# Fitting a minibinder to a Gp84-like protein

A leucine on one of the target's strands forms a meeting point for two helices of the binder. The target is a Gp84-like domain-containing protein from Caudoviricetes, and the design is a 76-residue minibinder.

Target sequence: MTTAYGDTYLAELRRQREEILSDGEHATCRLCQEELEEIDRKIAERSNPTLPDVKLWVLEARSASEPAKEPSRIYASHPQALRDHLTGMAARSGVAKVVDTGDMSGRIDSLGLAIMTWSIREA

Starting binder: SLEDLRREISRLERMFARDTSPRTRKYIKGRAKEVIEELYRLALPDNPIWIELIERIKKLLFDQAQVDAEEMYANQ

The structures here are computed models, so every effect on binding is a prediction, not a measurement.

The leucine is target L113, and binder I36 and Y40 from helix 2 meet K58 from helix 3 around it. Helix 3 continues across target I115 toward a helical patch containing H85, M89 and R92. Each mutant is built on the running best, initially the starting binder, and compared with it.

## 1. K29M and D68Q

In helix 2, binder K29 hydrogen-bonds to the backbone of target S93 and rests against V95. In helix 3, D68 touches target S93 and makes a backbone hydrogen bond to R92. What happens when K29M and D68Q remove both charges?

The mutant is far inferior by the score and has no reliable placement on the target. Losing the lysine's hydrogen bond may contribute, but the two substitutions cannot be separated here.

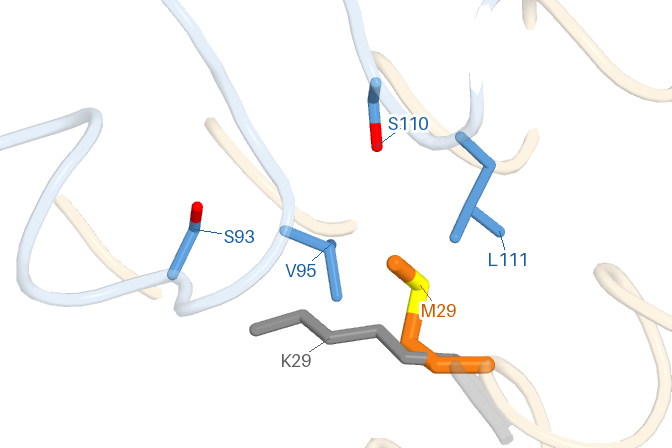
K29M near target S93, V95, S110 and L111, with the old side chain gray, the new one orange and target residues blue. Throughout, dashed lines are the polar contacts of just the one model drawn; the text counts only contacts that most of the models share.

## 2. K58L and F62H

On helix 3, binder K58 lies against target L113, while F62 covers target S63, I115 and M116. How do K58L and F62H fare together?

By the score, the pair is far inferior, and its bound arrangement is uncertain. A polar histidine may suit the largely nonpolar patch poorly, and leucine gives up lysine's reach and charge.

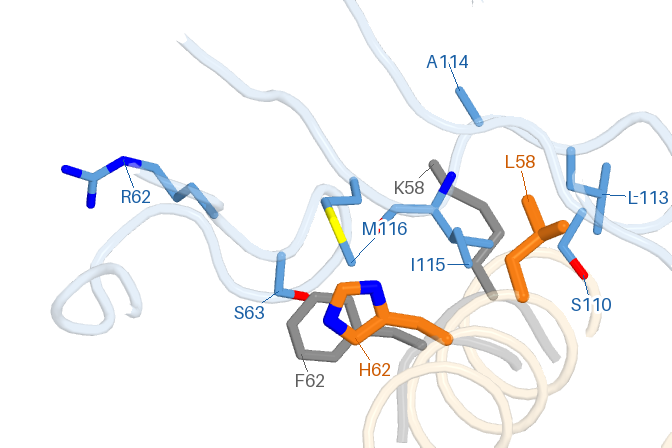
K58L and F62H overlaid on the earlier pose, near target S63, L113, I115 and M116.

## 3. Y73N

Binder Y73, late in helix 3, leans on target H85 and hydrogen-bonds to it. What does the smaller side chain of Y73N do?

The score is essentially unchanged, and the running best keeps tyrosine. N73 only grazes H85, which suggests that the ring and its hydrogen bond contribute little in this setting.

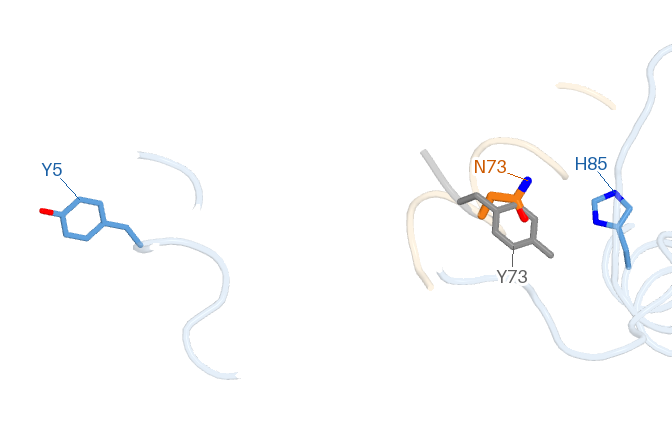
Y73N beside target Y5 and H85.

## 4. I36V

Binder I36 reaches from helix 2 to target L111 and L113. How does the design respond when I36V removes one carbon?

The result is far inferior by the score. No dependable pose shows the new contacts, but isoleucine's extra carbon plausibly fills space against the two leucines. Even a conservative substitution can matter where packing is close.

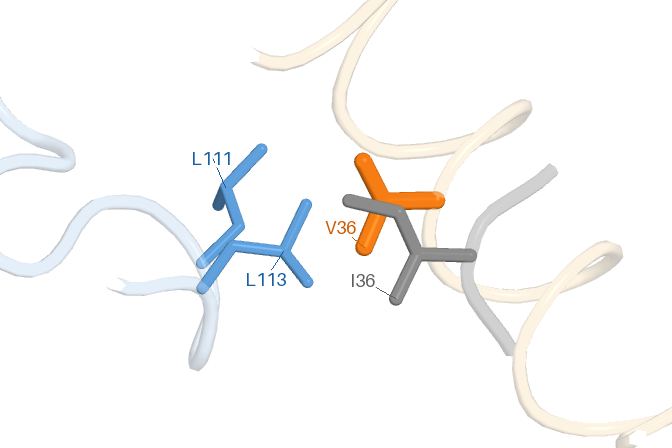
I36V next to target L111 and L113.

## 5. A32L

Binder A32, a turn from I36 in helix 2, makes only glancing contact with target L111. What follows when A32L enlarges it?

This mutant is superior by the score and becomes the running best, so A32L is carried forward. L32 still just brushes L111, and the contacts do not explain the gain. Leucine might improve packing within the binder.

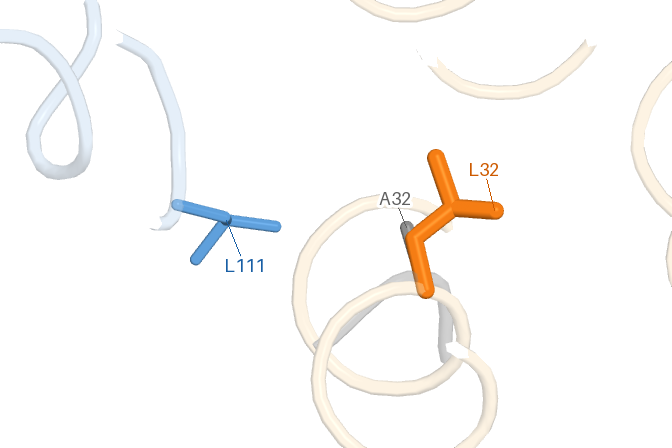
A32L alongside target L111.

## 6. K58W and D68W

Binder K58 contacts target L113, and D68 now simply rests against target R92 and S93. What is the effect of two large rings on helix 3, K58W and D68W?

Together they are far inferior by the score, with no trustworthy model of the complex. Either tryptophan could crowd the interface, and either lost charge could matter.

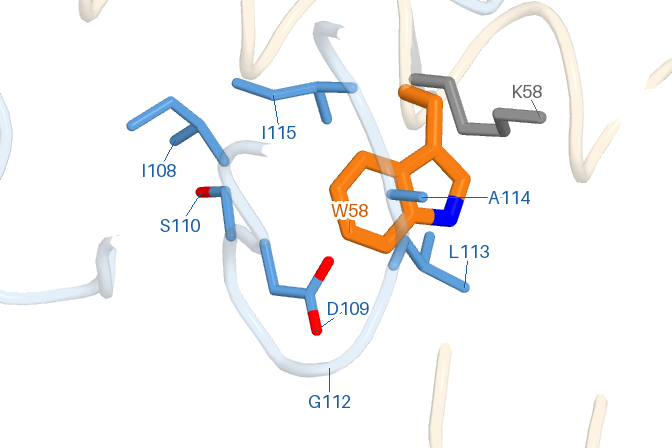
K58W superimposed on the earlier pose, near target S110, L113, A114 and I115.

## 7. L61F and A69S

Along helix 3, binder L61 nestles among target S110, L111 and I115, and A69 touches target M89. Where do L61F and A69S leave the design?

They leave it far inferior by the score, without a settled pose. Phenylalanine may be too bulky for the leucine's space, or serine too polar beside M89; neither is tested alone.

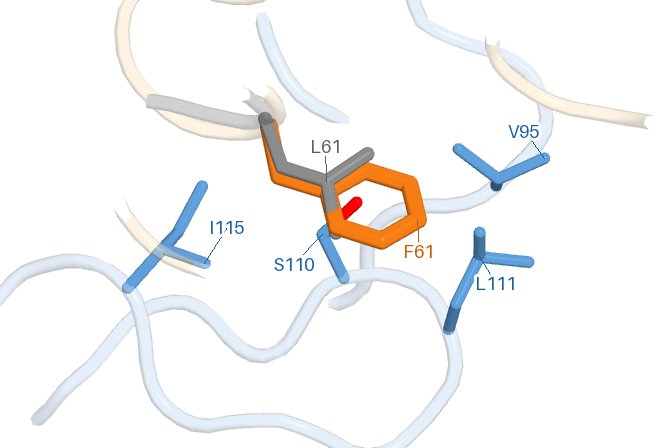
L61F placed on the earlier pose, among target V95, S110, L111 and I115.

## 8. D68E and E71D

Binder D68 lies against target R92 and S93, and E71, a turn further along helix 3, forms a salt bridge with R92. What if D68E and E71D exchange their lengths while keeping their charges?

The mutant is about level by the score, and neither substitution is kept. E68 holds the same contacts, while D71 scarcely reaches R92. The salt bridge may be dispensable, or the longer acid at 68 may compensate.

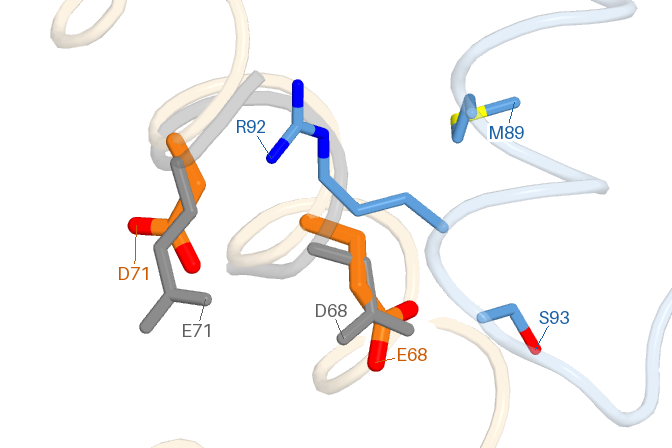
D68E and E71D facing target M89, R92 and S93.

## 9. K58R

Binder K58 runs alongside target L113. How does K58R, which retains the positive charge, compare?

Arginine is inferior by the score. It keeps the L113 contact and adds a hydrogen bond to the backbone of target A114, so the contacts do not account for the decline. Its broader tip may be harder to accommodate.

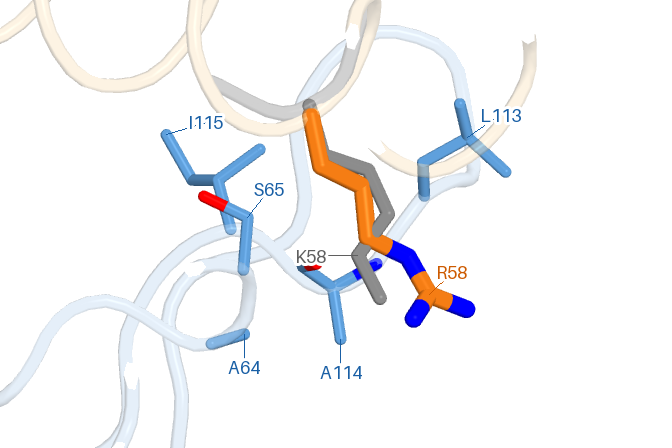
K58R near target L113, A114 and I115.

## 10. F62L

The ring of binder F62 sits on target S63, I115 and M116. What comes of F62L, which keeps the position nonpolar?

By the score it is far inferior, and the binder cannot be placed with confidence. Hydrophobicity alone seems insufficient. A preference for a broad, nonpolar ring would fit both this result and the earlier pair containing F62H.

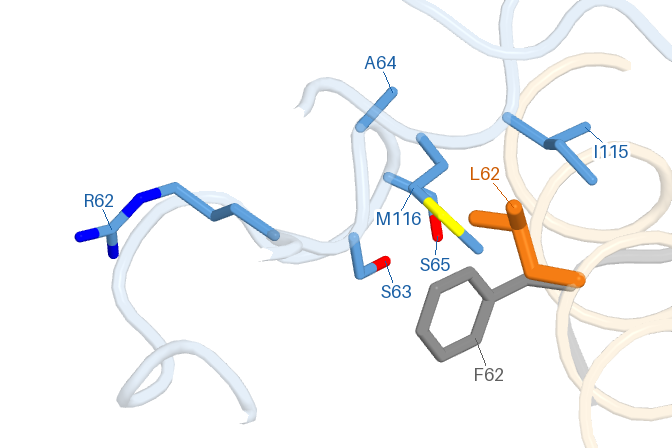
F62L overlaid on the earlier pose, beside target S63, I115 and M116.

## 11. I57W and M72T

Binder I57 touches target L113, while M72, further down helix 3, meets target H85, G88 and R92. What happens when I57W enlarges one and M72T shortens the other?

The combination proves far inferior by the score, and its contacts are unresolved. Tryptophan could crowd the L113 region, while threonine has less reach than methionine and favors helices less. Either could be responsible.

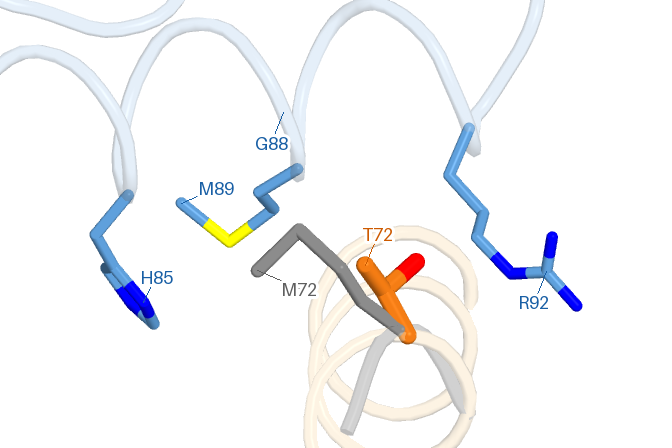
M72T set onto the earlier pose, with target H85, G88, M89 and R92.

## 12. K58Y

Binder K58 offers target L113 a flexible chain ending in a charge. How does the aromatic ring of K58Y fare there?

Tyrosine is far inferior by the score and yields no reliable pose. This substitution stands alone, so the decline traces to position 58, probably through rigid bulk, lost charge or both.

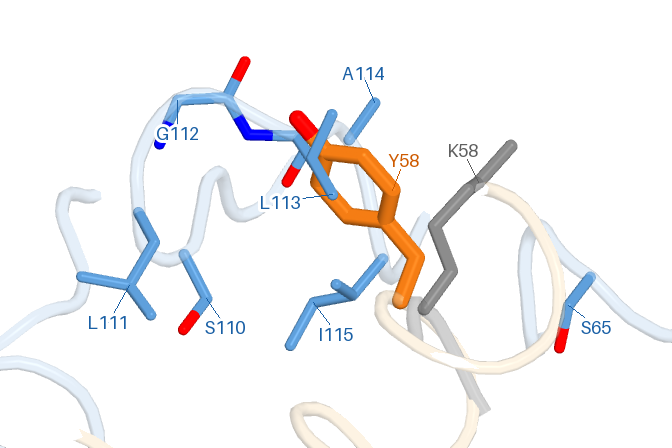
K58Y superimposed on the earlier pose, near target S65, L113, A114 and I115.

## 13. K29L

Binder K29 touches target V95 and donates a hydrogen bond to the backbone of S93. What does the nonpolar substitution K29L do?

It makes the design inferior by the score. L29 still meets V95, but the hydrogen bond disappears, and binder Y40 loses contact with target L113. Lysine's polar tip may help position helix 2, a job that the methionine in mutant 1 cannot do either.

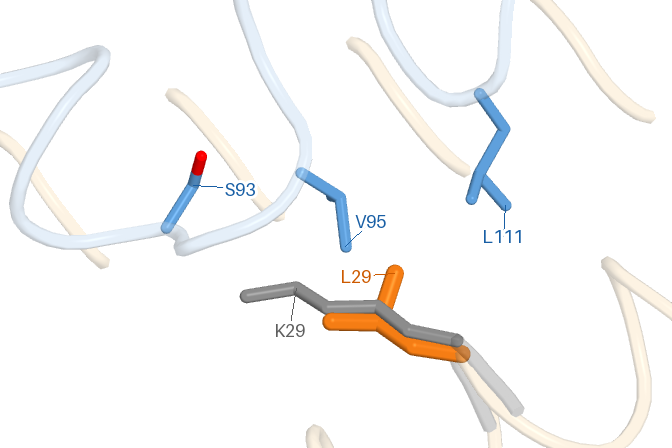
K29L beside target S93, V95 and L111.

## 14. K58L

Binder K58 has a hydrophobic neighbor in target L113. What happens when K58L is made alone, with binder F62 intact?

The mutant is far inferior by the score, and its placement is uncertain. K58L is thus enough for a large decline without F62H. Since arginine costs less than leucine or tyrosine, the position appears to favor a long, slender, positively charged side chain.

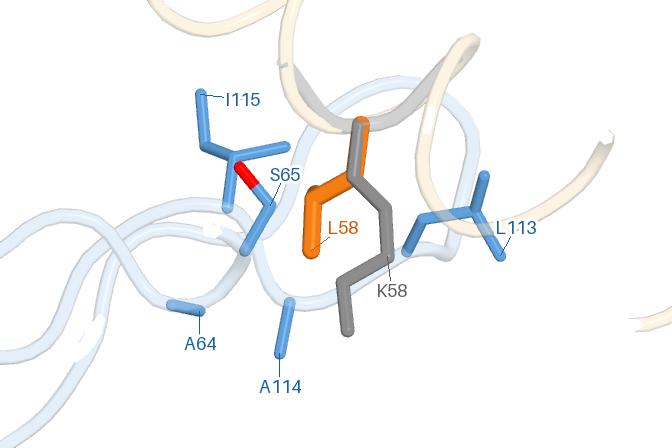
K58L laid over the earlier pose, near target L113, A114 and I115.

## 15. Y40F and D68M

Binder Y40 in helix 2 contacts target L113, and D68 in helix 3 contacts target R92 and S93. What results when Y40F and D68M make both less polar?

By the score, this pair is far inferior. F40 stays on L113, and M68 adds target M89 to its partners. Binder F62 gains contact with target R62 and binder Y73 with target I74, while binder A69 loses M89. The added contacts do not explain the outcome. Removing an acid near R92 may be costly, but so may removing the tyrosine hydroxyl.

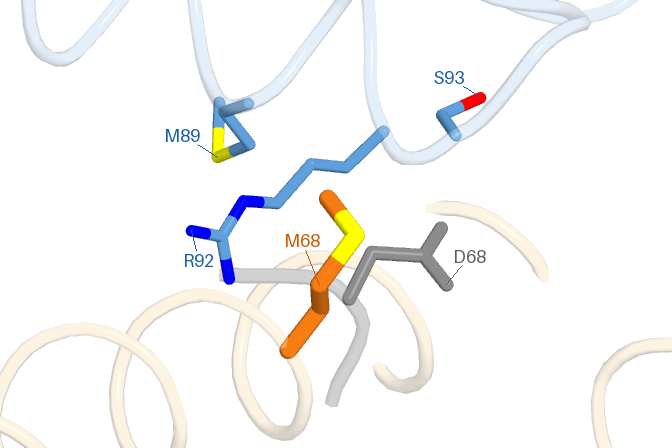
D68M among target M89, R92 and S93.

## 16. A65L and Y73M

On helix 3, binder A65 touches target M89, and Y73 both rests on and hydrogen-bonds to target H85. How do A65L and Y73M perform?

The mutant is superior by the score and becomes the running best. L65 reaches target I108 and I115 as well as M89, and binder K58 gains contact with I115. M73 stays against H85 without the hydrogen bond. Leucine plausibly fills a nonpolar gap, although neither substitution is isolated and the gain belongs to the pair.

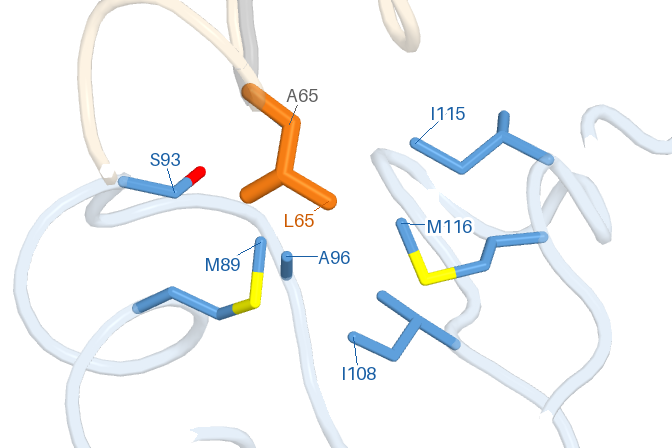
A65L near target M89, I108 and I115, with the old binder laid onto the new pose.

## What this target wants from a binder

The overall best is mutant 16, which carries A32L, A65L and Y73M. It is far superior to the start by the score, and its interface is predicted with confidence.

Final binder: SLEDLRREISRLERMFARDTSPRTRKYIKGRLKEVIEELYRLALPDNPIWIELIERIKKLLFDQLQVDAEEMMANQ

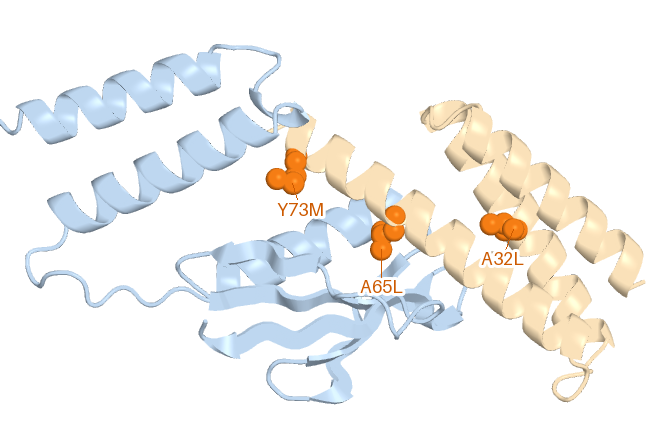
The whole final complex, with the target pale blue, the binder pale orange and side chains that differ from the start as orange spheres.

The predictions favor closely fitted nonpolar side chains over target L111, L113, I115 and M116. The clearest preferences are isoleucine at binder position 36 and phenylalanine at 62, with Y40, I57 and L61 completing the surface. Leucine is favored at 32, and also at 65 when paired with methionine at 73.

Around this core, the predictions favor lysine at binder position 58, beside target L113, and at 29, where it reaches the backbone of target S93. Binder A69 and M72 cover target M89. Keeping acids at binder positions 68 and 71 near target R92 is the cautious choice, though the evidence comes only from paired substitutions. Binder position 73 appears more tolerant.

The predictions argue against shrinking binder I36 or F62, replacing K29 with a nonpolar residue, or exchanging K58 for a branched, aromatic or even similarly charged side chain. Large rings at 57, 61 and 68 are suspect, though never tested alone. An extra modeled contact or hydrogen bond does not by itself mean stronger predicted binding.